User: The target is a PepSY domain-containing protein from Alphaproteobacteria.

Target sequence: MRNVLIAAAALGLLATPTMVQAQDPVTEEQAISIAERHGMVRLKDVDREDYGWEVEGWTADGREIEVEINHDGTVREIDIDDD

Starting antibody Fv, numbered sequentially along each chain: VH: QVQLPESGPRLVKPSETLSLTCSVSGESSSGYLYYWTWIRQHPGKGLEWIGNIFYTGIASYSPSLKTRLTISIDTSKNQFYLRLNSATAADTAVYYCARFEAVRIGEHKYIFAIGVWGQGTTVTVSS VL: DIVMTQSPLSLPVTPGEPASISCRSSQSLEDSDGDTYLDWYLQKPGQSPQLLIYLVSYRNSGVPDRFSGSGSGTYFTLKISRVEAEDVGVYYCMQSLHFPFTFGQGTKVEIK

Structures, and any gain or loss of binding, are computed rather than measured.

The first trial makes heavy-chain Tyr110→Gln and Phe112→Gln, and light-chain Tyr37→Thr. The old heavy-chain rings touch target Leu43, Tyr110 also hydrogen-bonds to target Glu28 and Lys44, and Tyr37 meets target Trp58. What happens?

Expert: Predicted affinity decreases, so the starting design remains the baseline. The pose shifts and Thr37 loses contact. Although Gln112 hydrogen-bonds to target Arg42 and Leu43, polar side chains probably replace the aromatic surfaces poorly.

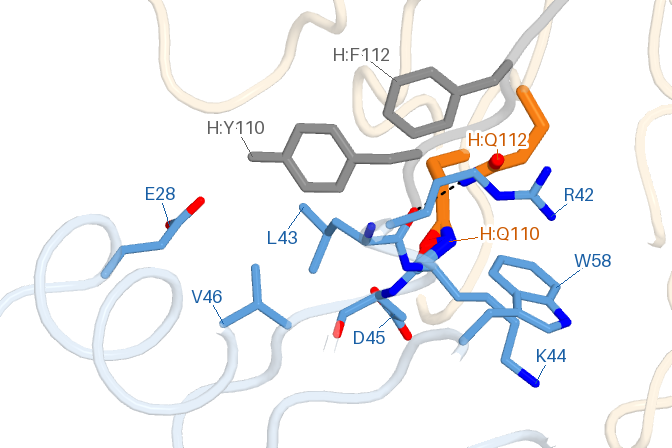
Heavy-chain Tyr110→Gln and Phe112→Gln near target Arg42, Leu43 and Lys44, with old side chains gray, new ones orange and target residues blue. Only one of the repeated predictions is pictured each time, with dashes for its possible hydrogen bonds; the text counts only contacts that most of the models share.

User: What about heavy-chain His108→Asp and Lys109→Arg, with light-chain Phe99→Tyr? These contact target Val46 and Asp47, Asp45, and Asp61 and Gly62, respectively.

Expert: The variant is predicted to bind far more weakly, with no reliable pose. Asp108 may be repelled by the target's aspartates.

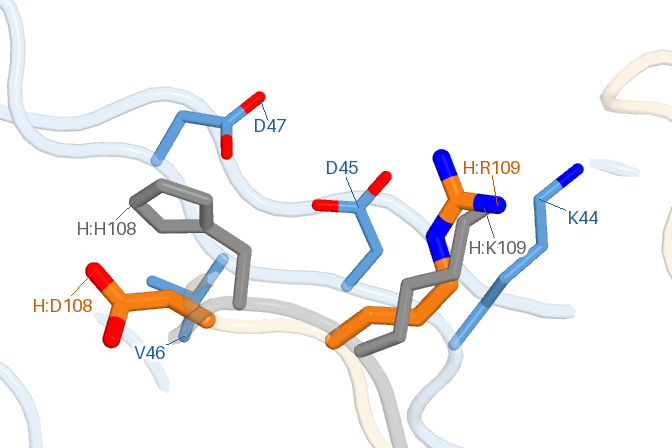
Heavy-chain His108→Asp and Lys109→Arg near target Asp45, Val46 and Asp47.

User: Next are heavy-chain Phe54→Tyr and Phe112→Tyr, with light-chain Tyr37→Asn. They touch target Glu36 and Val41, Leu43, and Trp58, respectively.

Expert: Predicted affinity is lower. Both new tyrosines keep those contacts, and Tyr54 adds a hydrogen bond to target Glu36. Asn37 loses target Trp58, which may outweigh that gain.

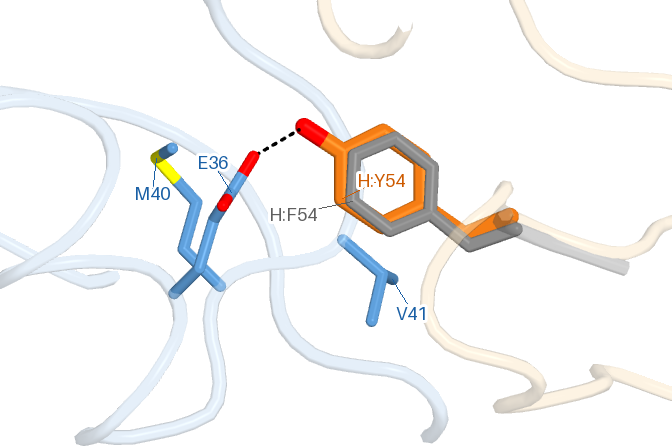
Heavy-chain Phe54→Tyr near target Glu36 and Val41.

User: And heavy-chain Tyr32→Ser, Ser60→Ala and Tyr110→Trp? Tyr32 covers target Glu29, Ile32 and Leu43, Ser60 hydrogen-bonds to target Ala60's backbone, and Tyr110 meets target Glu28, Leu43 and Lys44.

Expert: Predicted affinity falls sharply, and the pose is uncertain. The lost ring, lost hydroxyl or added bulk could each contribute.

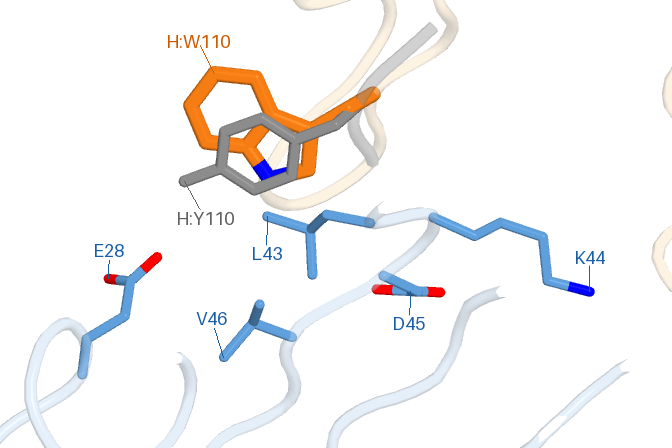
Heavy-chain Tyr110→Trp, laid onto the baseline pose, near target Glu28 and Leu43.

User: Consider heavy-chain Tyr35→Glu and Phe54→Met, with light-chain Phe99→Trp. Tyr35 hydrogen-bonds to target Arg42, Phe54 touches target Glu36 and Val41, and Phe99 touches target Asp61 and Gly62.

Expert: This is predicted to bind far more tightly and becomes the baseline. Glu35 forms a salt bridge with target Arg42, Trp99 lies against target Arg42, Trp58 and Gly62, and Met54 keeps target Val41. Light-chain Phe101 also reaches the arginine. Surrounding it with a negative charge and aromatic rings plausibly explains the gain, though no mutation is isolated.

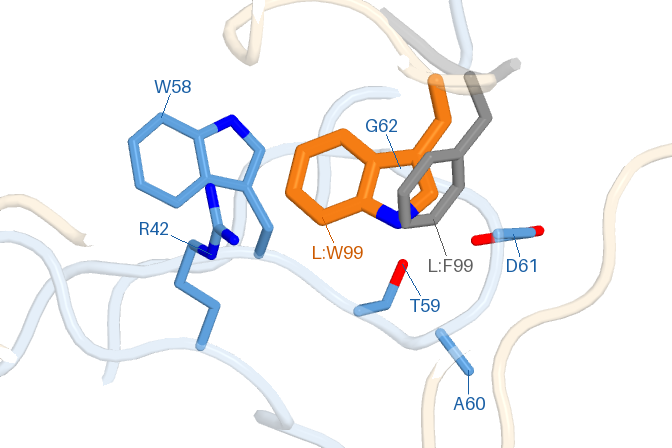
Light-chain Phe99→Trp near target Arg42, Trp58 and Gly62.

User: How do heavy-chain His108→Arg and light-chain Trp99→Tyr fare? His108 contacts target Val46 and Asp47; Trp99 spans target Arg42, Trp58 and Gly62.

Expert: Predicted affinity is much lower. In a shifted pose, Arg108 forms salt bridges with target Asp45 and Asp47, but Tyr99 retains only target Gly62. The added charge apparently cannot compensate for the smaller ring.

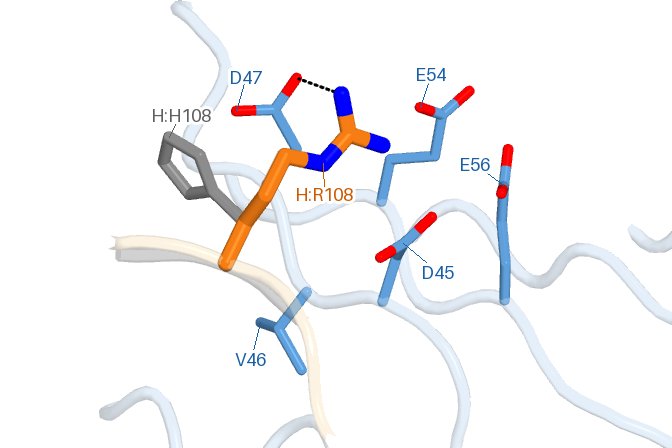
Heavy-chain His108→Arg near target Asp45 and Asp47, with the old binder laid onto the new pose.

User: What of heavy-chain His108→Tyr, again beside target Val46 and Asp47, with light-chain Ser32→Asn, where serine hydrogen-bonds to target Lys44?

Expert: Predicted affinity is essentially unchanged, and the baseline stays. Tyr108 keeps the backbone-to-backbone hydrogen bond with target Val46, and Asn32 still bonds to target Lys44. Preserving these links may explain the tolerance.

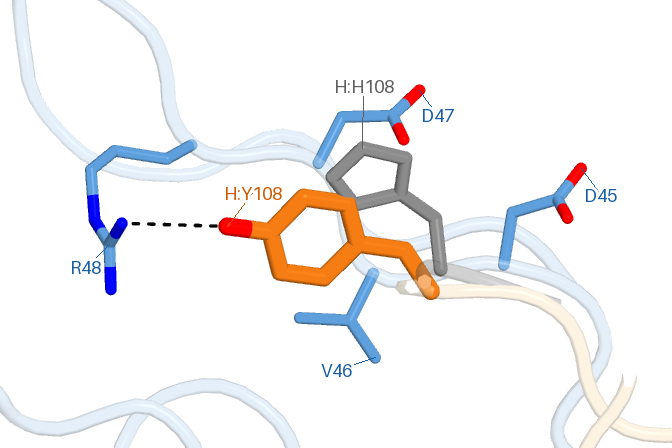
Heavy-chain His108→Tyr near target Val46 and Asp47.

User: Now heavy-chain Glu35→Tyr and Ile58→Met, with light-chain Trp99→Phe. Glu35 pairs with target Arg42, Ile58 touches target Val41, and Trp99 meets target Arg42, Trp58 and Gly62.

Expert: The design is predicted to bind worse. Met58 keeps its contact, and Tyr35 and Phe99 still touch target Arg42. However, the salt bridge and the tryptophan's contact with target Trp58 disappear, suggesting they help the baseline.

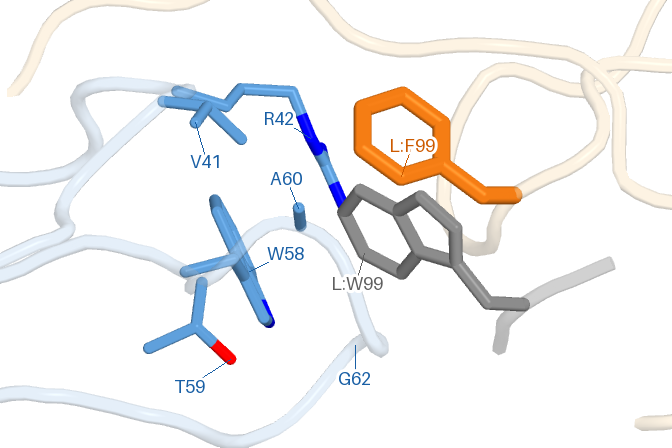
Light-chain Trp99→Phe near target Val41, Arg42 and Trp58.

User: What follows from heavy-chain Ser60→Thr and Phe100→Leu? Ser60 hydrogen-bonds to target Ala60, while Phe100 only grazes target Arg42.

Expert: Predicted affinity drops steeply, without a dependable pose. Threonine's extra methyl might crowd the site, or Phe100 might support its loop; the contacts cannot say.

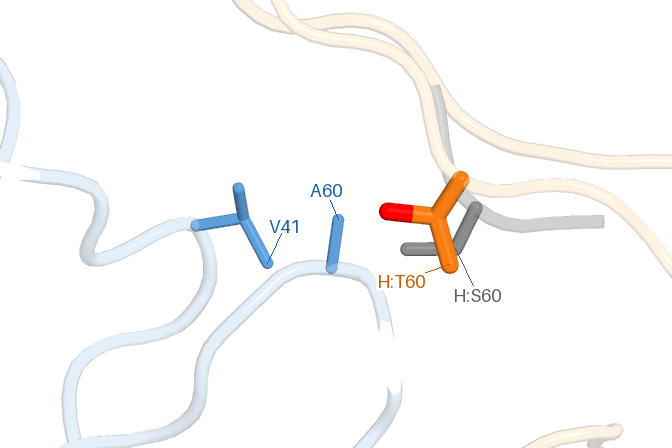
Heavy-chain Ser60→Thr near target Val41 and Ala60.

User: Take heavy-chain Met54→Phe and Tyr110→Phe. Met54 touches target Val41; Tyr110 touches target Leu43 and hydrogen-bonds to target Glu28 and Lys44.

Expert: Predicted affinity increases, making this the baseline. Phe54 meets target Val41, while Phe110 keeps target Leu43 and the backbone bond to target Lys44. The hydrogen bond to target Glu28 is lost and seems dispensable. Phenylalanines may suit these hydrophobic spots, but the contacts don't reveal which mutation helps.

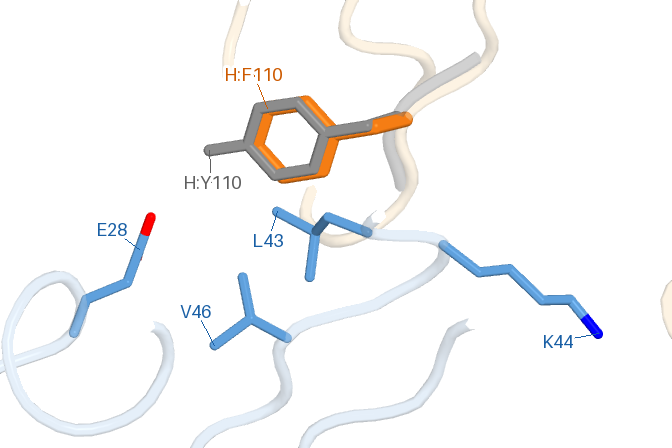
Heavy-chain Tyr110→Phe near target Glu28, Leu43 and Lys44.

User: And heavy-chain Tyr55→Pro, His108→Thr and Phe112→Ser? Tyr55 hydrogen-bonds to target Glu36, His108 contacts target Asp45, Val46 and Asp47, and Phe112 now touches target Arg42.

Expert: This variant is predicted to bind more weakly. Thr108 keeps the backbone bond and hydrogen-bonds to target Asp45, and Ser112 still touches target Arg42. Pro55 loses contact and may distort its loop, since heavy-chain Ile58 also leaves target Val41.

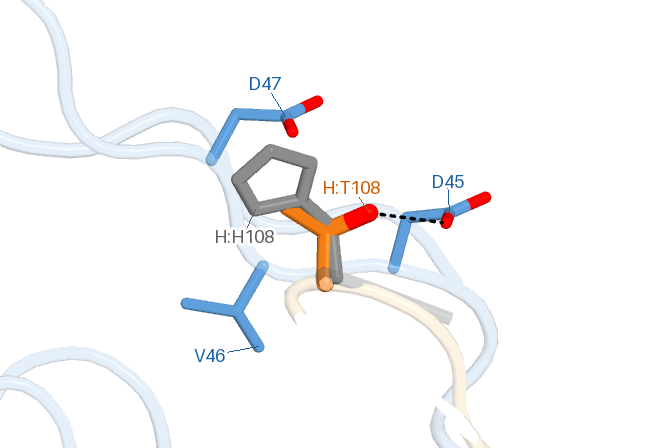
Heavy-chain His108→Thr near target Asp45, Val46 and Asp47.

User: Next come heavy-chain Phe54→Leu, Tyr55→Arg and Arg104→Tyr. Phe54 touches target Val41, Tyr55 bonds to target Glu36, and Arg104 forms a salt bridge with target Glu28.

Expert: Predicted affinity decreases greatly. Leu54 keeps target Val41 and Arg55 pairs with target Glu36, but Tyr104 makes no lasting contact. The pose shifts, and heavy-chain Ser60 loses its hydrogen bond. The new salt bridge probably cannot offset these losses.

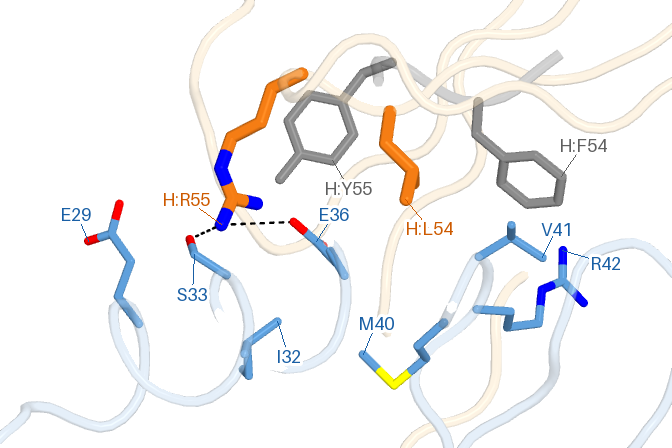
Heavy-chain Tyr55→Arg and Phe54→Leu near target Ser33, Glu36 and Val41.

User: What about heavy-chain Ser60→Tyr with light-chain Ser32→Asp and Tyr37→Asn? They bond to target Ala60, brush target Lys44 and touch target Trp58, respectively.

Expert: It is predicted to bind far worse, and no trustworthy pose emerges. Tyr60 may be too large, while Asn37 again removes an aromatic partner of target Trp58.

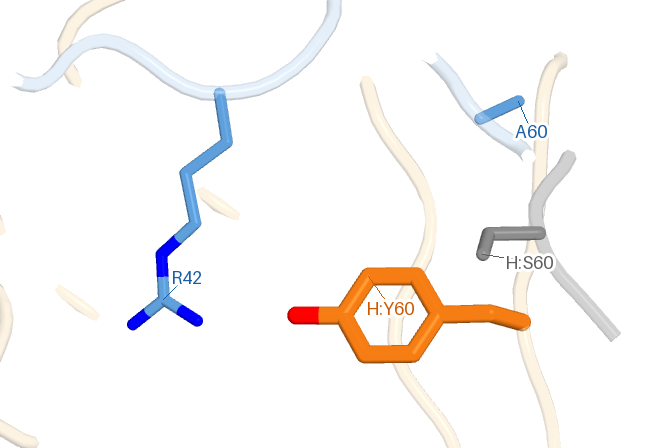
Heavy-chain Ser60→Tyr near target Arg42 and Ala60.

User: Suppose heavy-chain Glu35→Tyr accompanies His108→Thr. Glu35 pairs with target Arg42, and His108 lies along target Asp45 to Asp47.

Expert: Predicted affinity is far lower, with the pose unresolved. Thr108 retained its backbone bond earlier, so the missing salt bridge is the likelier cause.

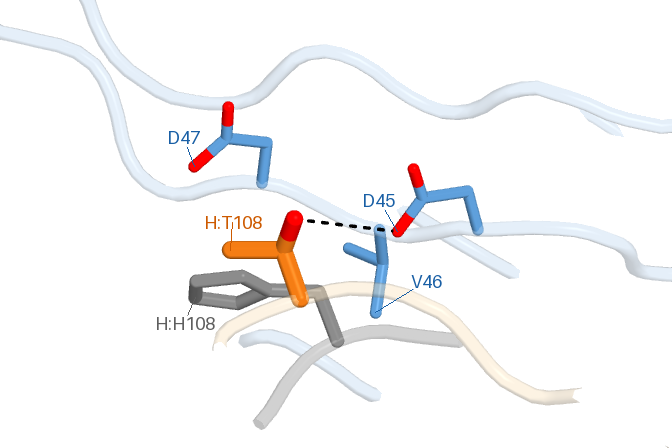
Heavy-chain His108→Thr beside target Asp45, Val46 and Asp47.

User: How about heavy-chain Leu33→Met and light-chain Trp99→Tyr? Leu33 has no consistent target contact; Trp99 meets target Arg42, Trp58 and Gly62.

Expert: The pair is predicted to bind much more weakly. Met33 only brushes target Leu43, and Tyr99 only skims target Arg42 and Ala60. Tyrosine again seems unable to cover the tryptophan's site.

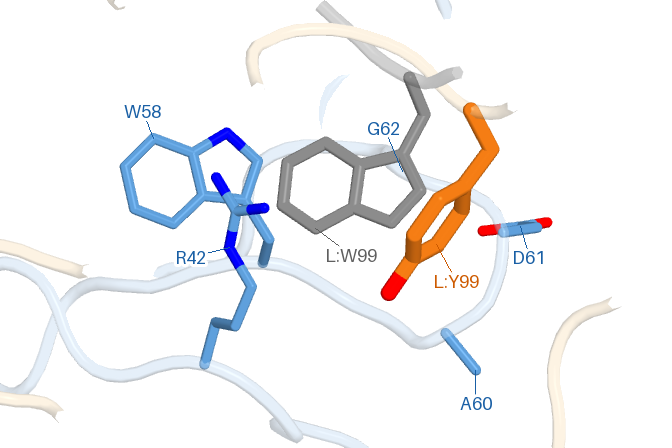
Light-chain Trp99→Tyr near target Arg42, Trp58 and Ala60.

User: And heavy-chain Lys109→Arg with Ile114→Met? Lys109 rests against target Lys44 despite their like charges, and Ile114 has no steady target partner.

Expert: Predicted affinity falls substantially. Arg109 only grazes target Lys44 and Asp45, Met114 stays out of contact, and light-chain Trp99 loses target Arg42. The effect may be indirect, through loop shape.

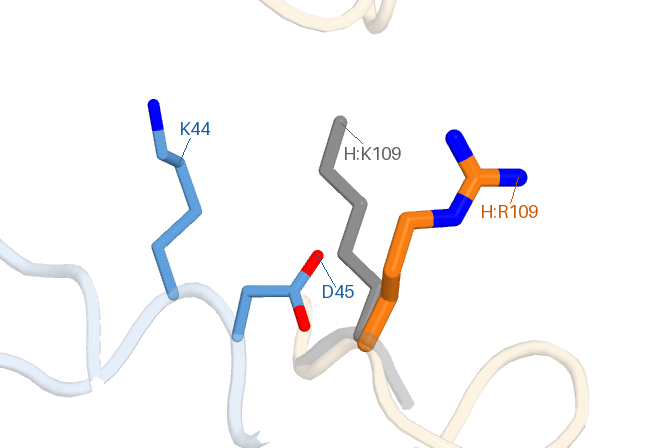
Heavy-chain Lys109→Arg near target Lys44 and Asp45.

User: Consider heavy-chain Glu35→Tyr with light-chain Tyr37→Gly and Phe101→Asn. Glu35 and Phe101 contact target Arg42, and Tyr37 contacts target Trp58.

Expert: The result is predicted to bind much worse, with no credible pose. Removing the charge and both rings probably dismantles the site around those target residues.

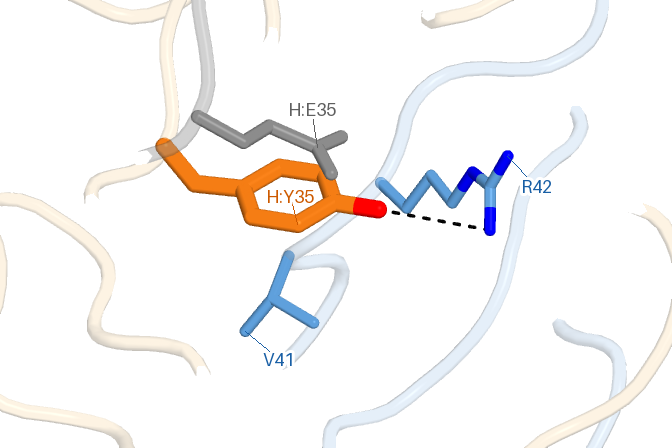
Heavy-chain Glu35→Tyr near target Val41 and Arg42.

User: What happens with heavy-chain Tyr32→Val and His108→Ile, plus light-chain Asp31→Tyr? Tyr32 covers target Glu29, Ile32 and Leu43, His108 follows target Asp45 to Asp47, and Asp31 pairs with target Lys44.

Expert: Predicted affinity decreases sharply, and the pose is uncertain. Losing both a broad aromatic contact and a salt bridge is a plausible cause.

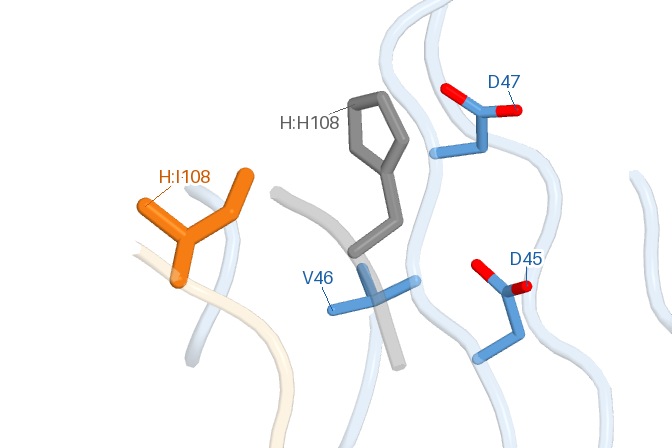
Heavy-chain His108→Ile, laid onto the baseline pose, near target Asp45, Val46 and Asp47.

User: Which design is best overall, and what does this target want?

Expert: The best carries heavy-chain Tyr35→Glu and Tyr110→Phe and light-chain Phe99→Trp, with heavy-chain Phe54 restored. It is predicted to bind far more tightly than the starting design.

Final sequence: VH: QVQLPESGPRLVKPSETLSLTCSVSGESSSGYLYEWTWIRQHPGKGLEWIGNIFYTGIASYSPSLKTRLTISIDTSKNQFYLRLNSATAADTAVYYCARFEAVRIGEHKFIFAIGVWGQGTTVTVSS VL: DIVMTQSPLSLPVTPGEPASISCRSSQSLEDSDGDTYLDWYLQKPGQSPQLLIYLVSYRNSGVPDRFSGSGSGTYFTLKISRVEAEDVGVYYCMQSLHWPFTFGQGTKVEIK

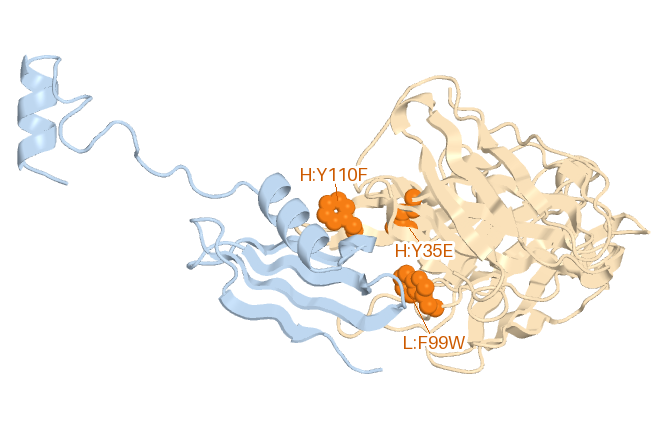
The whole final complex, with the target pale blue, the binder pale orange and side chains that differ from the start as orange spheres.

The predictions favor surrounding target Arg42 with an acid, heavy-chain Glu35, and aromatic rings, notably light-chain Trp99, which joins light-chain Tyr37 against target Trp58. They favor hydrophobic cover for target Val41, from heavy-chain Phe54 and Ile58, and for target Leu43, from heavy-chain Tyr32 and Phe110.

Around this core, the favored design keeps backbone hydrogen bonds from heavy-chain positions 108 and 110 to target Val46 and Lys44, and a small heavy-chain Ser60 beside target Ala60. Heavy-chain Arg104 and light-chain Asp31 offer opposite charges to target Glu28 and Lys44, while heavy-chain Tyr55 hydrogen-bonds to target Glu36.

Because mutations always come in groups, individual roles remain inferences. Still, the predictions argue against shrinking light-chain Trp99 or Tyr37, replacing heavy-chain Glu35 or Ser60, or giving up aromatic contact for extra hydrogen bonds and salt bridges at the edges.